Side-chain replacements in a minibinder against SecB

The target was the preprotein translocase subunit SecB of Nitrosomonas nitrosa. The site lay mainly across its β-strands, where hydrophobic and charged side chains sat together, and extended to a loop near the C-terminus.

Target sequence: MLPSLIQLIKICFVGIKVWPHDPDRPTVQDATSFDFNGVEIQEGSETHILNNDEDQSFYRVILRVSIANRVGKIAPYDVDVCVYGDFHINKNVPIEEREDLITVNGCSMLYGAIREQVMTLSARSIHGMLILPTVHFRDKIKKREEPPSRKQPKTRKPKASG

The starting binder was a helical protein of 93 residues: MEVELEDLGMYAWYNPELMIEFVKLAVRYLKERGVDVPDFSDEEVEALYDALDFDSQIELSRYLRMILRGELDLEDAEEVLREVREDVEEAMQ

Predicted structure:
């Protein structure tokens, strides 16, 4: 087994909320084998280059995952977890590829850490242990357009219809 | 721990209180440079924050960081805050 070109140096949970949805009414289904189809799960991420590195080989990825239970199928828990990780990427990787590789691999590693925290915190909670679904982060590369080299006003969030 | 204001902006999209603070800093930055920009109350920024999805919160945080770093012309920075004012008005409907 060979070490990856990307290494996790530091991990820090900025905030962790796992709370039983409607704890006073235990009619919510057991979290064991809960089907997430139809649940609104929000995620967001941002990748930053760390300022002190002229080689541009150290990056921070921030990942947030939330189940607010405001729309769609109701999950047994409200979830809101934000974590960051600091990563080193081998300087032989071309500079223009580094941010995308760090984002995809970093989010995947951090999501695994989020899943473990949610499992641990819910394991002895009223609705039982919740295991977040497996997901893919390769679409983060597809969402990246040409880097903004110019000011571009951005006016609105997407409308609900589109 | 010493944290620069720009470093705090990395987390603004995650926390509404930080977003409120960052908007205030951007408004002060522009007013100190003679730009006439709208004011925002804490409640207005919080309402906008709650109405935005995570991608929109991230984008707003990025533009506010660009303003404070001087990476936008003052005219473009003014336009950013005017668009935020419009988005607040929609969120308050």
């Amino acid at each position: 087994m060979l070490p990856s070109l990307i290494q996790l140096i530091k991990i820090c949970f900025v905030g962790i909320k796992v709370w039983p949805h409607d704890p006073d009414r235990p009619t919510v289904q057991d979290a064991t084998s809960f089907d997430f189809n139809g649940v609104e799960i929000q995620e967001g991420s941002e990748t930053h280059i760390l300022n002190n590195d002229e080689d541009q080989s150290f990056y921070r990825v921030i990942l947030r995952v939330s189940i607010a239970n405001r729309v769609g199928k109701i999950a047994p828990y409200d979830v809101d977890v934000c974590v960051y990780g600091d990563f080193h990427i081998n300087k032989n990787v071309p500079i223009e590829e580094r941010e995308d590789l760090i984002t995809v691999n970093g989010c995947s590693m951090l999501y695994g850490a989020i899943r473990e925290q949610v499992m641990t915190l819910s394991a002895r909670s009223i609705h039982g242990m919740l295991i977040l679904p497996t997901v893919h982060f390769r679409d983060k590369i597809k969402k990246r357009e040409e880097p903004p080299s110019r000011k571009q006003p951005k006016t609105r969030k997407p409308k609900a219809s589109g | 721990m010493e944290v620069e204001l720009e470093d705090l902006g990395m987390y603004a999209w995650y926390n509404p209180e930080l977003m409120i603070e960052f908007v205030k800093l951007a408004v002060r930055y522009l007013k100190e440079r003679g730009v006439d920009v709208p004011d925002f109350s804490d409640e207005e920024v919080e309402a906008l924050y709650d109405a935005l999805d995570f991608d929109s919160q991230i984008e707003l945080s990025r533009y506010l960081r660009m303003i404070l770093r001087g990476e936008l012309d003052l005219e473009d920075a003014e336009e950013v805050l005017r668009e935020v004012r419009e988005d607040v008005e929609e969120a308050m409907q």

All structures and outcomes described here were computed predictions, and none was measured in a laboratory. Each design carried several binder replacements and was compared with the reference, the best design up to that point, initially the starting binder.

Design 1 combined F54E, D76W and E90D. Binder Phe54, in helix 4, lay across target Gln42, Glu43, Gly44, Arg64 and Ser66; in helix 5, Asp76 grazed target Lys151 and Glu90 had no lasting partner. The variant was predicted to bind more weakly than the reference. It could not be placed reliably, perhaps because a carboxylate suited the surface near target Glu43 poorly.

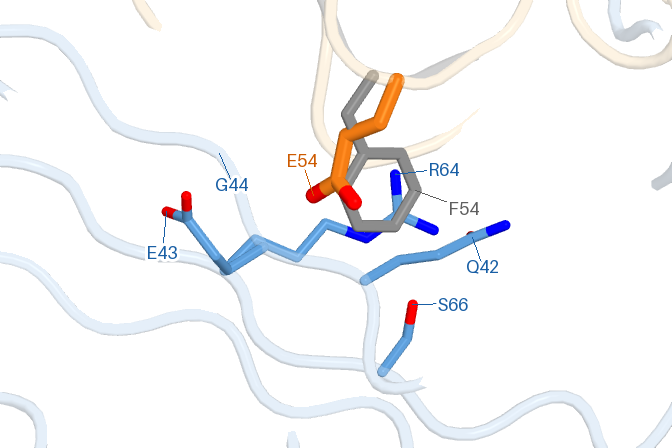
F54E is shown with the old side chain in gray, the new in orange, and target Gln42, Glu43, Gly44, Arg64 and Ser66 in blue. Dashes in these pictures mark polar contacts in a single prediction; the text goes by what most predictions agree on, which may be fewer bonds.

Design 2 carried F54Y, I58L and L72F. A turn beyond binder Phe54, Ile58 rested on target Gly44 and Glu46, while the binder's loop residue Leu72 made no stable contact. The replacements left the modelled hold looser. No dependable binding mode emerged, suggesting that helix 4 might be sensitive even to modest changes of shape.

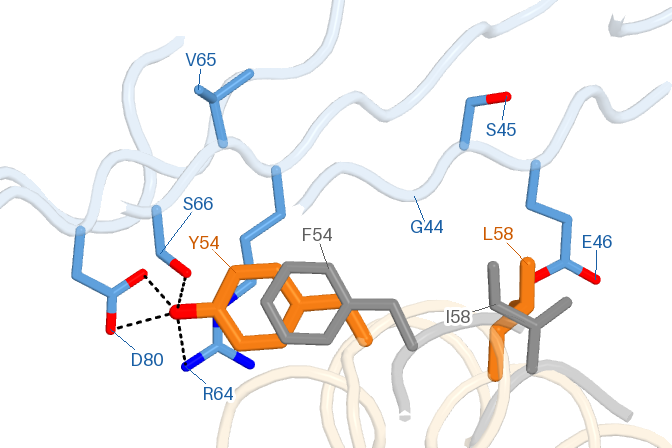
F54Y and I58L are shown near target Gly44, Glu46, Arg64 and Ser66.

Design 3 introduced F54L, E79P and E83Y, changing the ring over target Gly44 and two glutamates of helix 5. Binder Glu79 had met target Pro153, and Glu83 had brushed target Pro153, Lys154 and Thr155. Contact with the target was expected to weaken. The new geometry was uncertain; leucine may have covered less surface, or proline may have disturbed the helix.

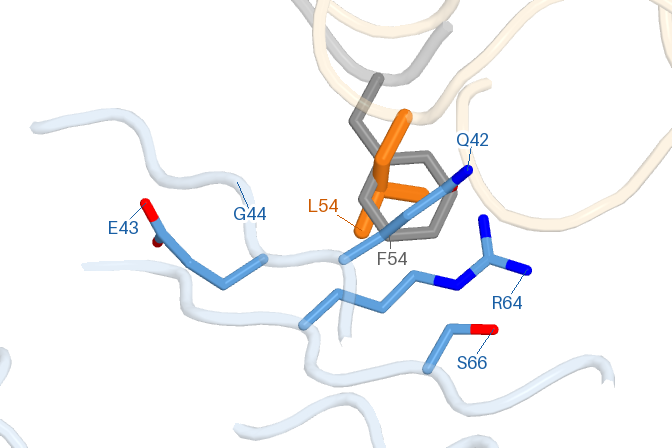
F54L is shown with target Gln42, Glu43, Gly44, Arg64 and Ser66.

Design 4 comprised I58L, D76E and E83D, altering the isoleucine against target Gly44 and Glu46 and two acids that skirted the target's C-terminal loop. It was predicted to lose affinity. Its placement was unresolved. Since design 2 also carried I58L, the branching of isoleucine may have mattered, although neither design isolated it.

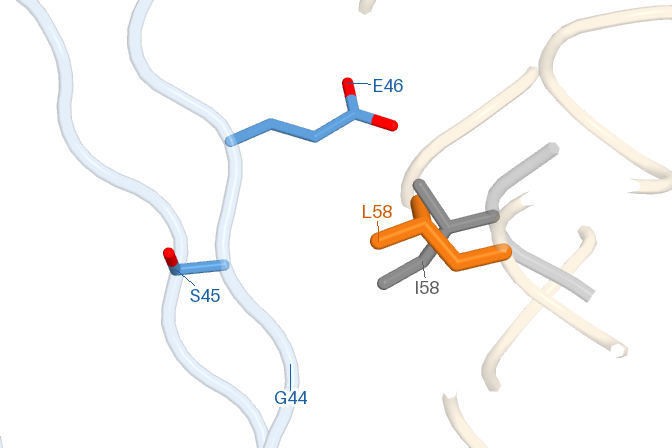
I58L is shown with target Gly44, Ser45 and Glu46.

Design 5 brought together A51V, F54H and E59Y. Binder Ala51, in helix 3, had no regular partner, Phe54 covered the patch around target Gly44, and Glu59, in helix 4, lay against target Lys154. The computed interface became neither clearly stronger nor weaker, and the reference was kept. In a shifted pose, binder His54 met target Gln42, Glu43 and Arg64 and hydrogen-bonded to Ser66, while binder Tyr59 reached target Arg150 and Gln152. Binder Gln57 gained a hydrogen bond to target Arg64, and binder Arg62 a salt bridge to target Glu46. These polar interactions may have offset lost packing.

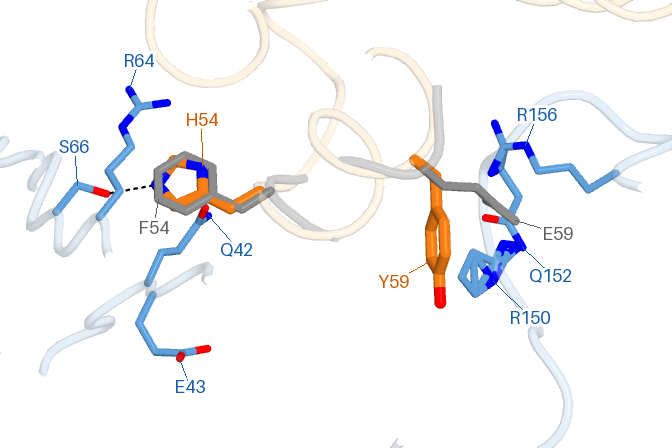
F54H and E59Y are shown with target Gln42, Arg64, Ser66, Arg150 and Gln152.

Design 6 contained Y11W, R65L and E90L, the last outside the interface. Binder Tyr11, in helix 1, hydrogen-bonded to target Arg60 and leaned on Ile62 and Tyr84; binder Arg65, in helix 4, formed a salt bridge with target Glu46. The predicted strength of binding shrank. No arrangement was well defined, plausibly because the indole was too bulky or the charge pair was missing.

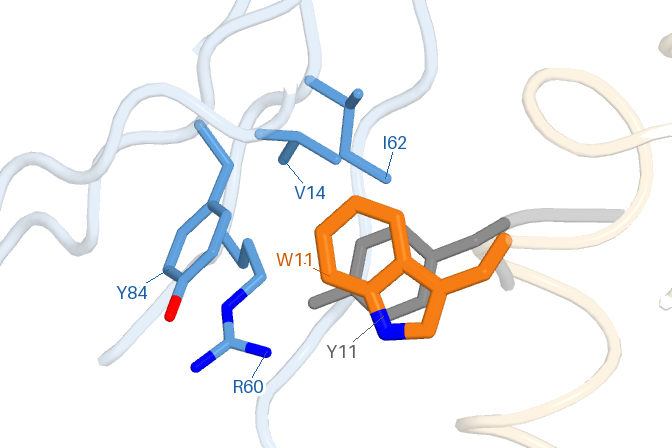
Y11W is shown with target Val14, Arg60, Ile62 and Tyr84.

Design 7 combined D53S, R65L and E83M. Binder Asp53 sat in a loop without steady contacts, Arg65 paired with target Glu46, and Glu83 skimmed the target's C-terminal loop. The variant was modelled as binding more weakly. Its contacts could not be assigned, but sharing R65L with design 6 made loss of the salt bridge a reasonable suspect.

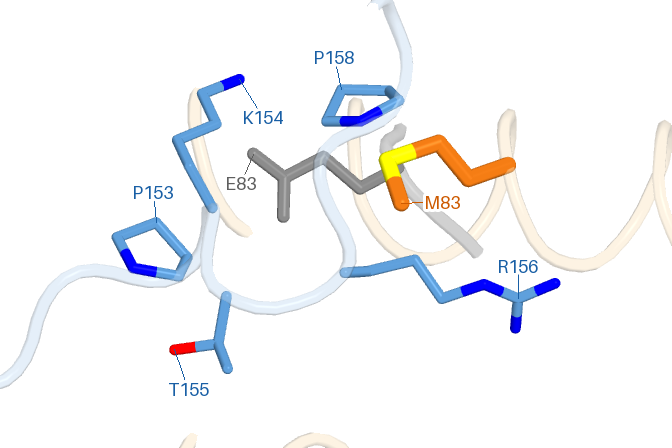
E83M is shown with target Pro153, Lys154, Thr155 and Arg156.

Design 8 carried W13Q, Y14N and E59D. In helix 1, binder Trp13 spanned target Gly44, Ser45, Glu46, Ile62 and Arg64, with a hydrogen bond to Glu46. Binder Tyr14 touched target Val14, Cys82 and Arg64, making a backbone hydrogen bond with the last, and binder Glu59 met target Lys154. The predicted hold became looser. The binder found no settled position, probably because small amides could not cover the surface beneath two aromatic side chains.

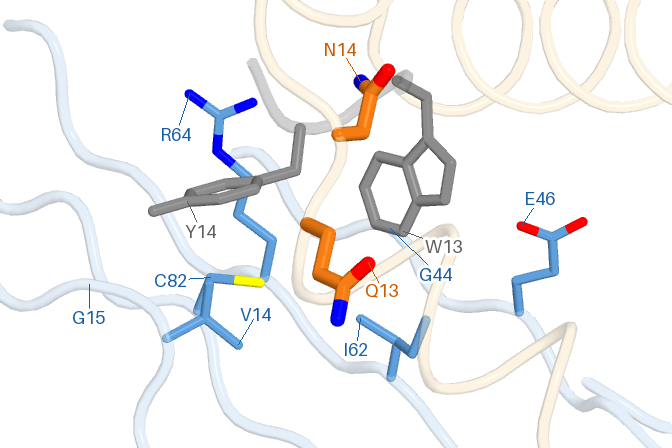
W13Q and Y14N are overlaid on the reference pose beside target Val14, Gly44, Glu46, Ile62, Arg64 and Cys82.

Design 9 introduced A51E, D55W and Y63G. Binder Ala51 was unengaged; in helix 4, Asp55 just reached target Lys143 and Tyr63 rested against target Lys154. Contact was expected to weaken. The resulting complex was poorly defined. Glycine may have destabilized the helix while also removing the ring that had met the lysine.

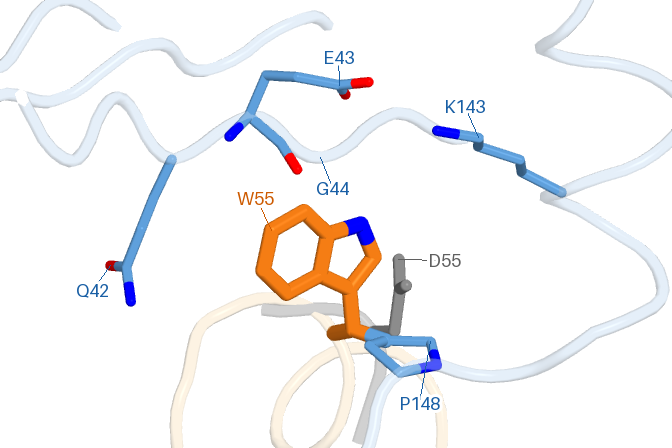
D55W is shown with target Gln42, Glu43, Gly44, Lys143 and Pro148.

Design 10 comprised Y11L, R28E and F54G. Binder Tyr11 and Phe54 occupied the patches around target Ile62 and Gly44, respectively, whereas Arg28, in helix 2, had no consistent contact. A loss of affinity was predicted. No trustworthy pose resulted, consistent with the removal of ring packing from two helices at once.

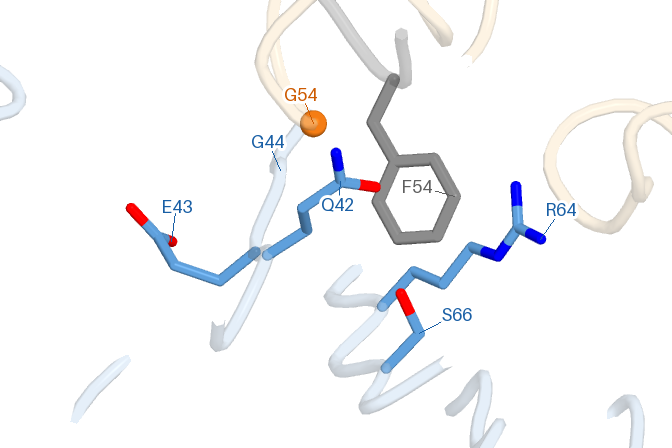
F54G is shown with target Gln42, Glu43, Gly44, Arg64 and Ser66.

Design 11 contained Y14H, D55K and D76G. Binder Tyr14 adjoined target Val14, Arg64 and Cys82, and the two aspartates lightly touched target Lys143 and Lys151. The computed interface became weaker. Its structure remained unclear, but removing negative charge near these lysines may have contributed, as may the more polar ring.

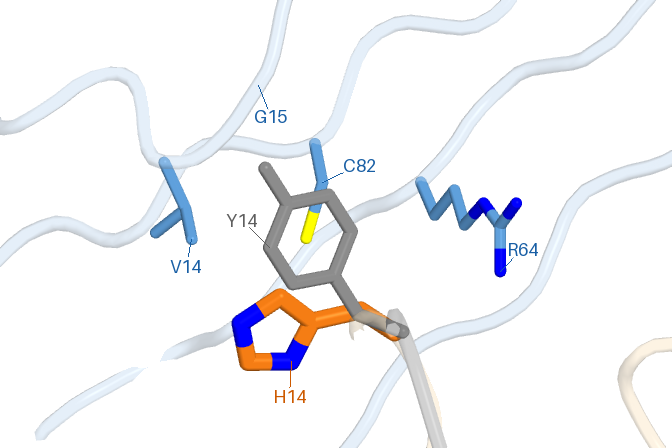
Y14H is shown with target Val14, Gly15, Arg64 and Cys82.

Design 12 combined Y14E, Y49G and A51L. Binder Tyr14 and the helix 3 residue Tyr49 both hydrogen-bonded with target Arg64, while binder Ala51 had no partner. Binding strength declined in the prediction. Although the binder could not be located with confidence, glycine necessarily removed the hydroxyl at position 49 and may have loosened helix 3.

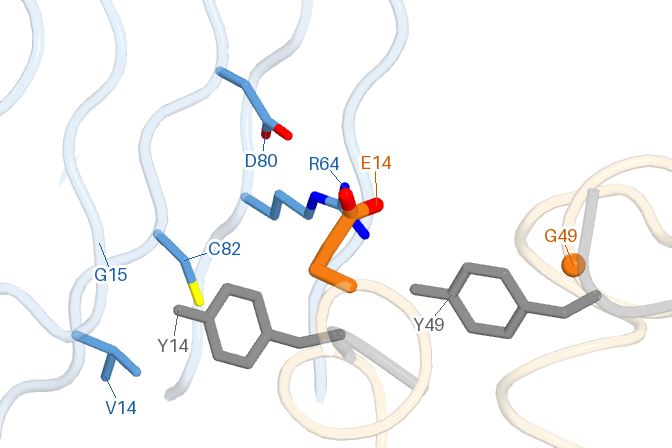
Y14E and Y49G are overlaid on the reference pose beside target Val14, Arg64, Asp80 and Cys82.

Design 13 carried M10N, I58N and E79W. Binder Met10, in helix 1, lay against target His48, Ile58 against target Gly44 and Glu46, and Glu79 against target Pro153. The variant was predicted to bind less tightly. Its orientation was indeterminate, possibly reflecting the cost of burying polar amides where nonpolar side chains had been.

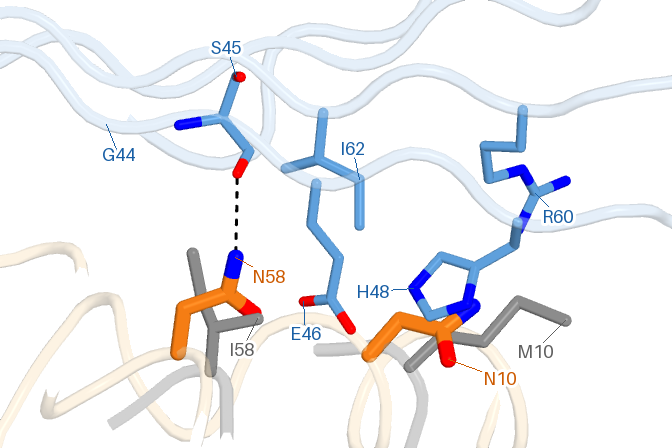
M10N and I58N are shown with target Gly44, Glu46, His48 and Ile62.

Design 14 introduced Y11F, R65Y and E83P. Binder Tyr11 hydrogen-bonded to target Arg60, Arg65 paired with target Glu46, and Glu83 bordered the target's C-terminal loop. The replacements loosened the modelled hold. Without a reliable structure, the missing hydroxyl, the lost salt bridge and a proline within helix 5 all remained possible causes.

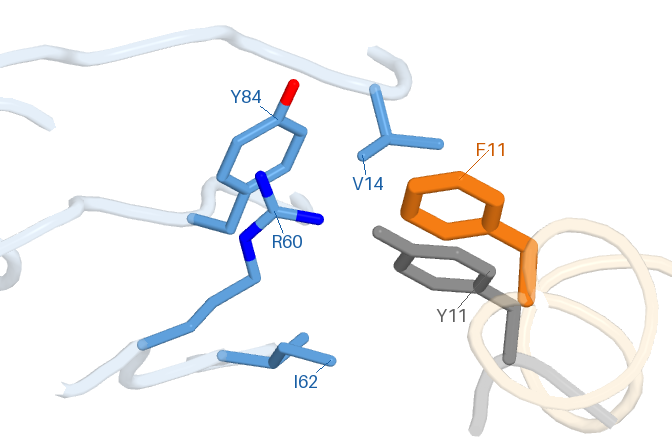
Y11F is shown with target Val14, Arg60, Ile62 and Tyr84.

Design 15 comprised Y14T, F54M and V80W. Binder Tyr14 contacted target Val14, Arg64 and Cys82, and binder Phe54 covered target Gln42 to Gly44, Arg64 and Ser66; Val80, in binder helix 5, had no steady partner. Contact was expected to strengthen greatly, and this design became the reference. Binder Thr14 kept only target Cys82, Met54 retained the phenylalanine's partners except target Ser66, and Trp80 remained unengaged. Binder Gln57 gained a hydrogen bond to target Arg64. A compact threonine and a flexible methionine may have let the helices settle around that arginine, though no single replacement could be credited.

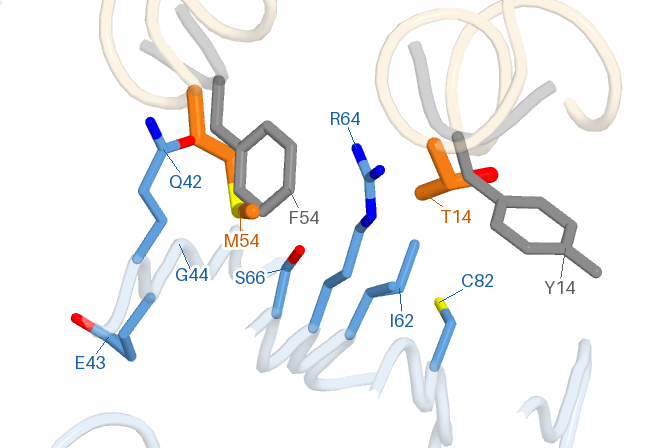
F54M and Y14T are shown with target Gln42, Glu43, Gly44, Arg64 and Cys82.

Design 16 added Y11F, D76E and D87G. In the new reference, binder Tyr11 sat against target Val14, Ile62 and Tyr84 and hydrogen-bonded to Arg60. In helix 5, Asp76 grazed target Lys151 and Pro153, and Asp87 made no lasting contact. The variant was predicted to gain affinity and was carried forward as the reference. The pose shifted, with binder Phe11 keeping the hydrophobic partners, Glu76 disengaging and Gly87 brushing target Lys154. The hydroxyl thus appeared dispensable here, suggesting that design 14 had suffered from its other replacements or its different background. The contacts did not explain the gain itself.

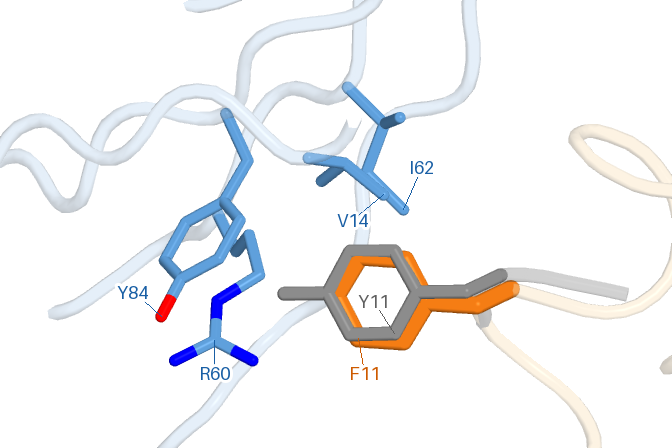
Y11F is shown among target Val14, Arg60, Ile62 and Tyr84.

Design 17 contained F11V, W80V and E83D. Binder Phe11 bridged target Val14, Ile62 and Tyr84, while Glu83 rested on target Lys154, which binder Trp80 only skimmed. The computed interface became far weaker. The binder moved, and Val11 reached only target Ile62. Binder Val80 grazed target Arg156, Asp83 met target Lys154 and Thr155, and binder Asp7 gained a salt bridge to target Arg60. Valine was probably too short to fill the ring's place, although the other replacements may have contributed.

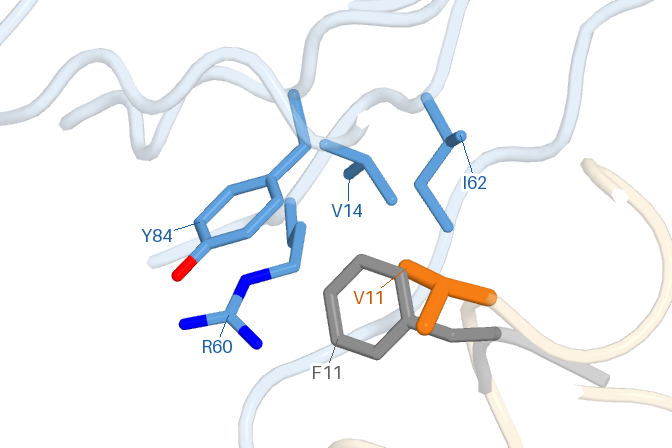
F11V is shown with target Val14, Arg60, Ile62 and Tyr84.

Design 18 combined M10L, L52Y and S56R. Binder Met10 touched target His48 and Ile62, the binder's loop residue Leu52 had no partner, and Ser56, in helix 4, just reached target Pro153. The predicted strength of binding fell. In an altered pose, binder Leu10 kept target His48 but lost Ile62, and neither Tyr52 nor Arg56 engaged the target steadily. A new salt bridge from binder Arg62 to target Glu46 apparently did not compensate, and the longer reach of methionine may have mattered.

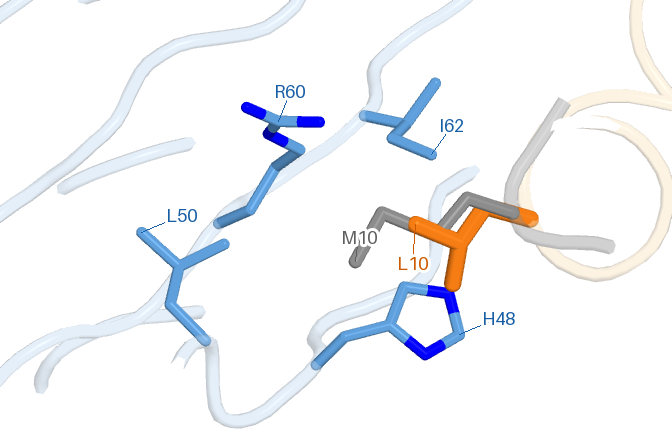
M10L is shown with target His48, Leu50, Arg60 and Ile62.

Design 16 was the best overall, carrying Y11F, Y14T, F54M, D76E, V80W and D87G. It had a confidently modelled interface and was predicted to bind far better than the starting binder.

Final sequence: MEVELEDLGMFAWTNPELMIEFVKLAVRYLKERGVDVPDFSDEEVEALYDALDMDSQIELSRYLRMILRGELDLEEAEEWLREVREGVEEAMQ

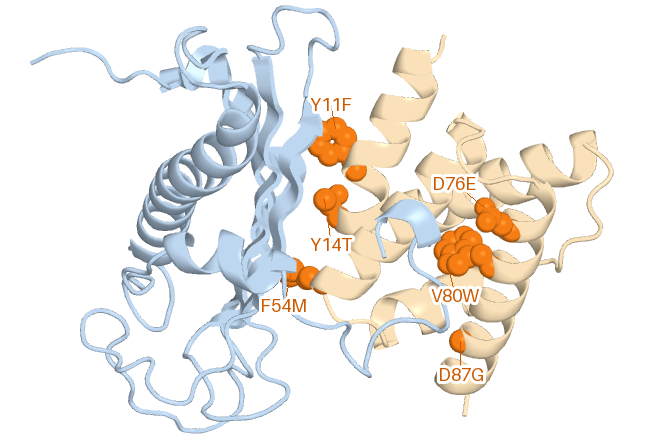
The final complex is shown with the target in pale blue, the binder in pale orange and side chains differing from the start as orange spheres.

Taken together, the predictions favored nonpolar coverage of the target's strands by binder helices 1 and 4, with each preference inferred from grouped replacements. In helix 1, this meant a long Met10 reaching target His48 and Ile62, a phenyl ring at position 11 against target Val14, Ile62 and Tyr84, a broad Trp13 hydrogen-bonded to target Glu46, and a compact Thr14 by target Cys82. In helix 4, flexible Met54 and β-branched Ile58 covered the surface around target Gly44. Polar partners completed the interface, with binder Tyr49 and Gln57 holding target Arg64, binder Arg65 pairing with target Glu46, and binder Glu83 lying against target Lys154.

The predictions disfavored designs that put an aliphatic residue or tryptophan at binder position 11, shortened Met10 or Trp13, replaced Ile58 or Arg65, or placed proline in helix 5 or glycine at a contacting aromatic position. Added salt bridges did not rescue designs that had lost hydrophobic packing, so the favored course was to preserve that packing first and arrange polar contacts around it.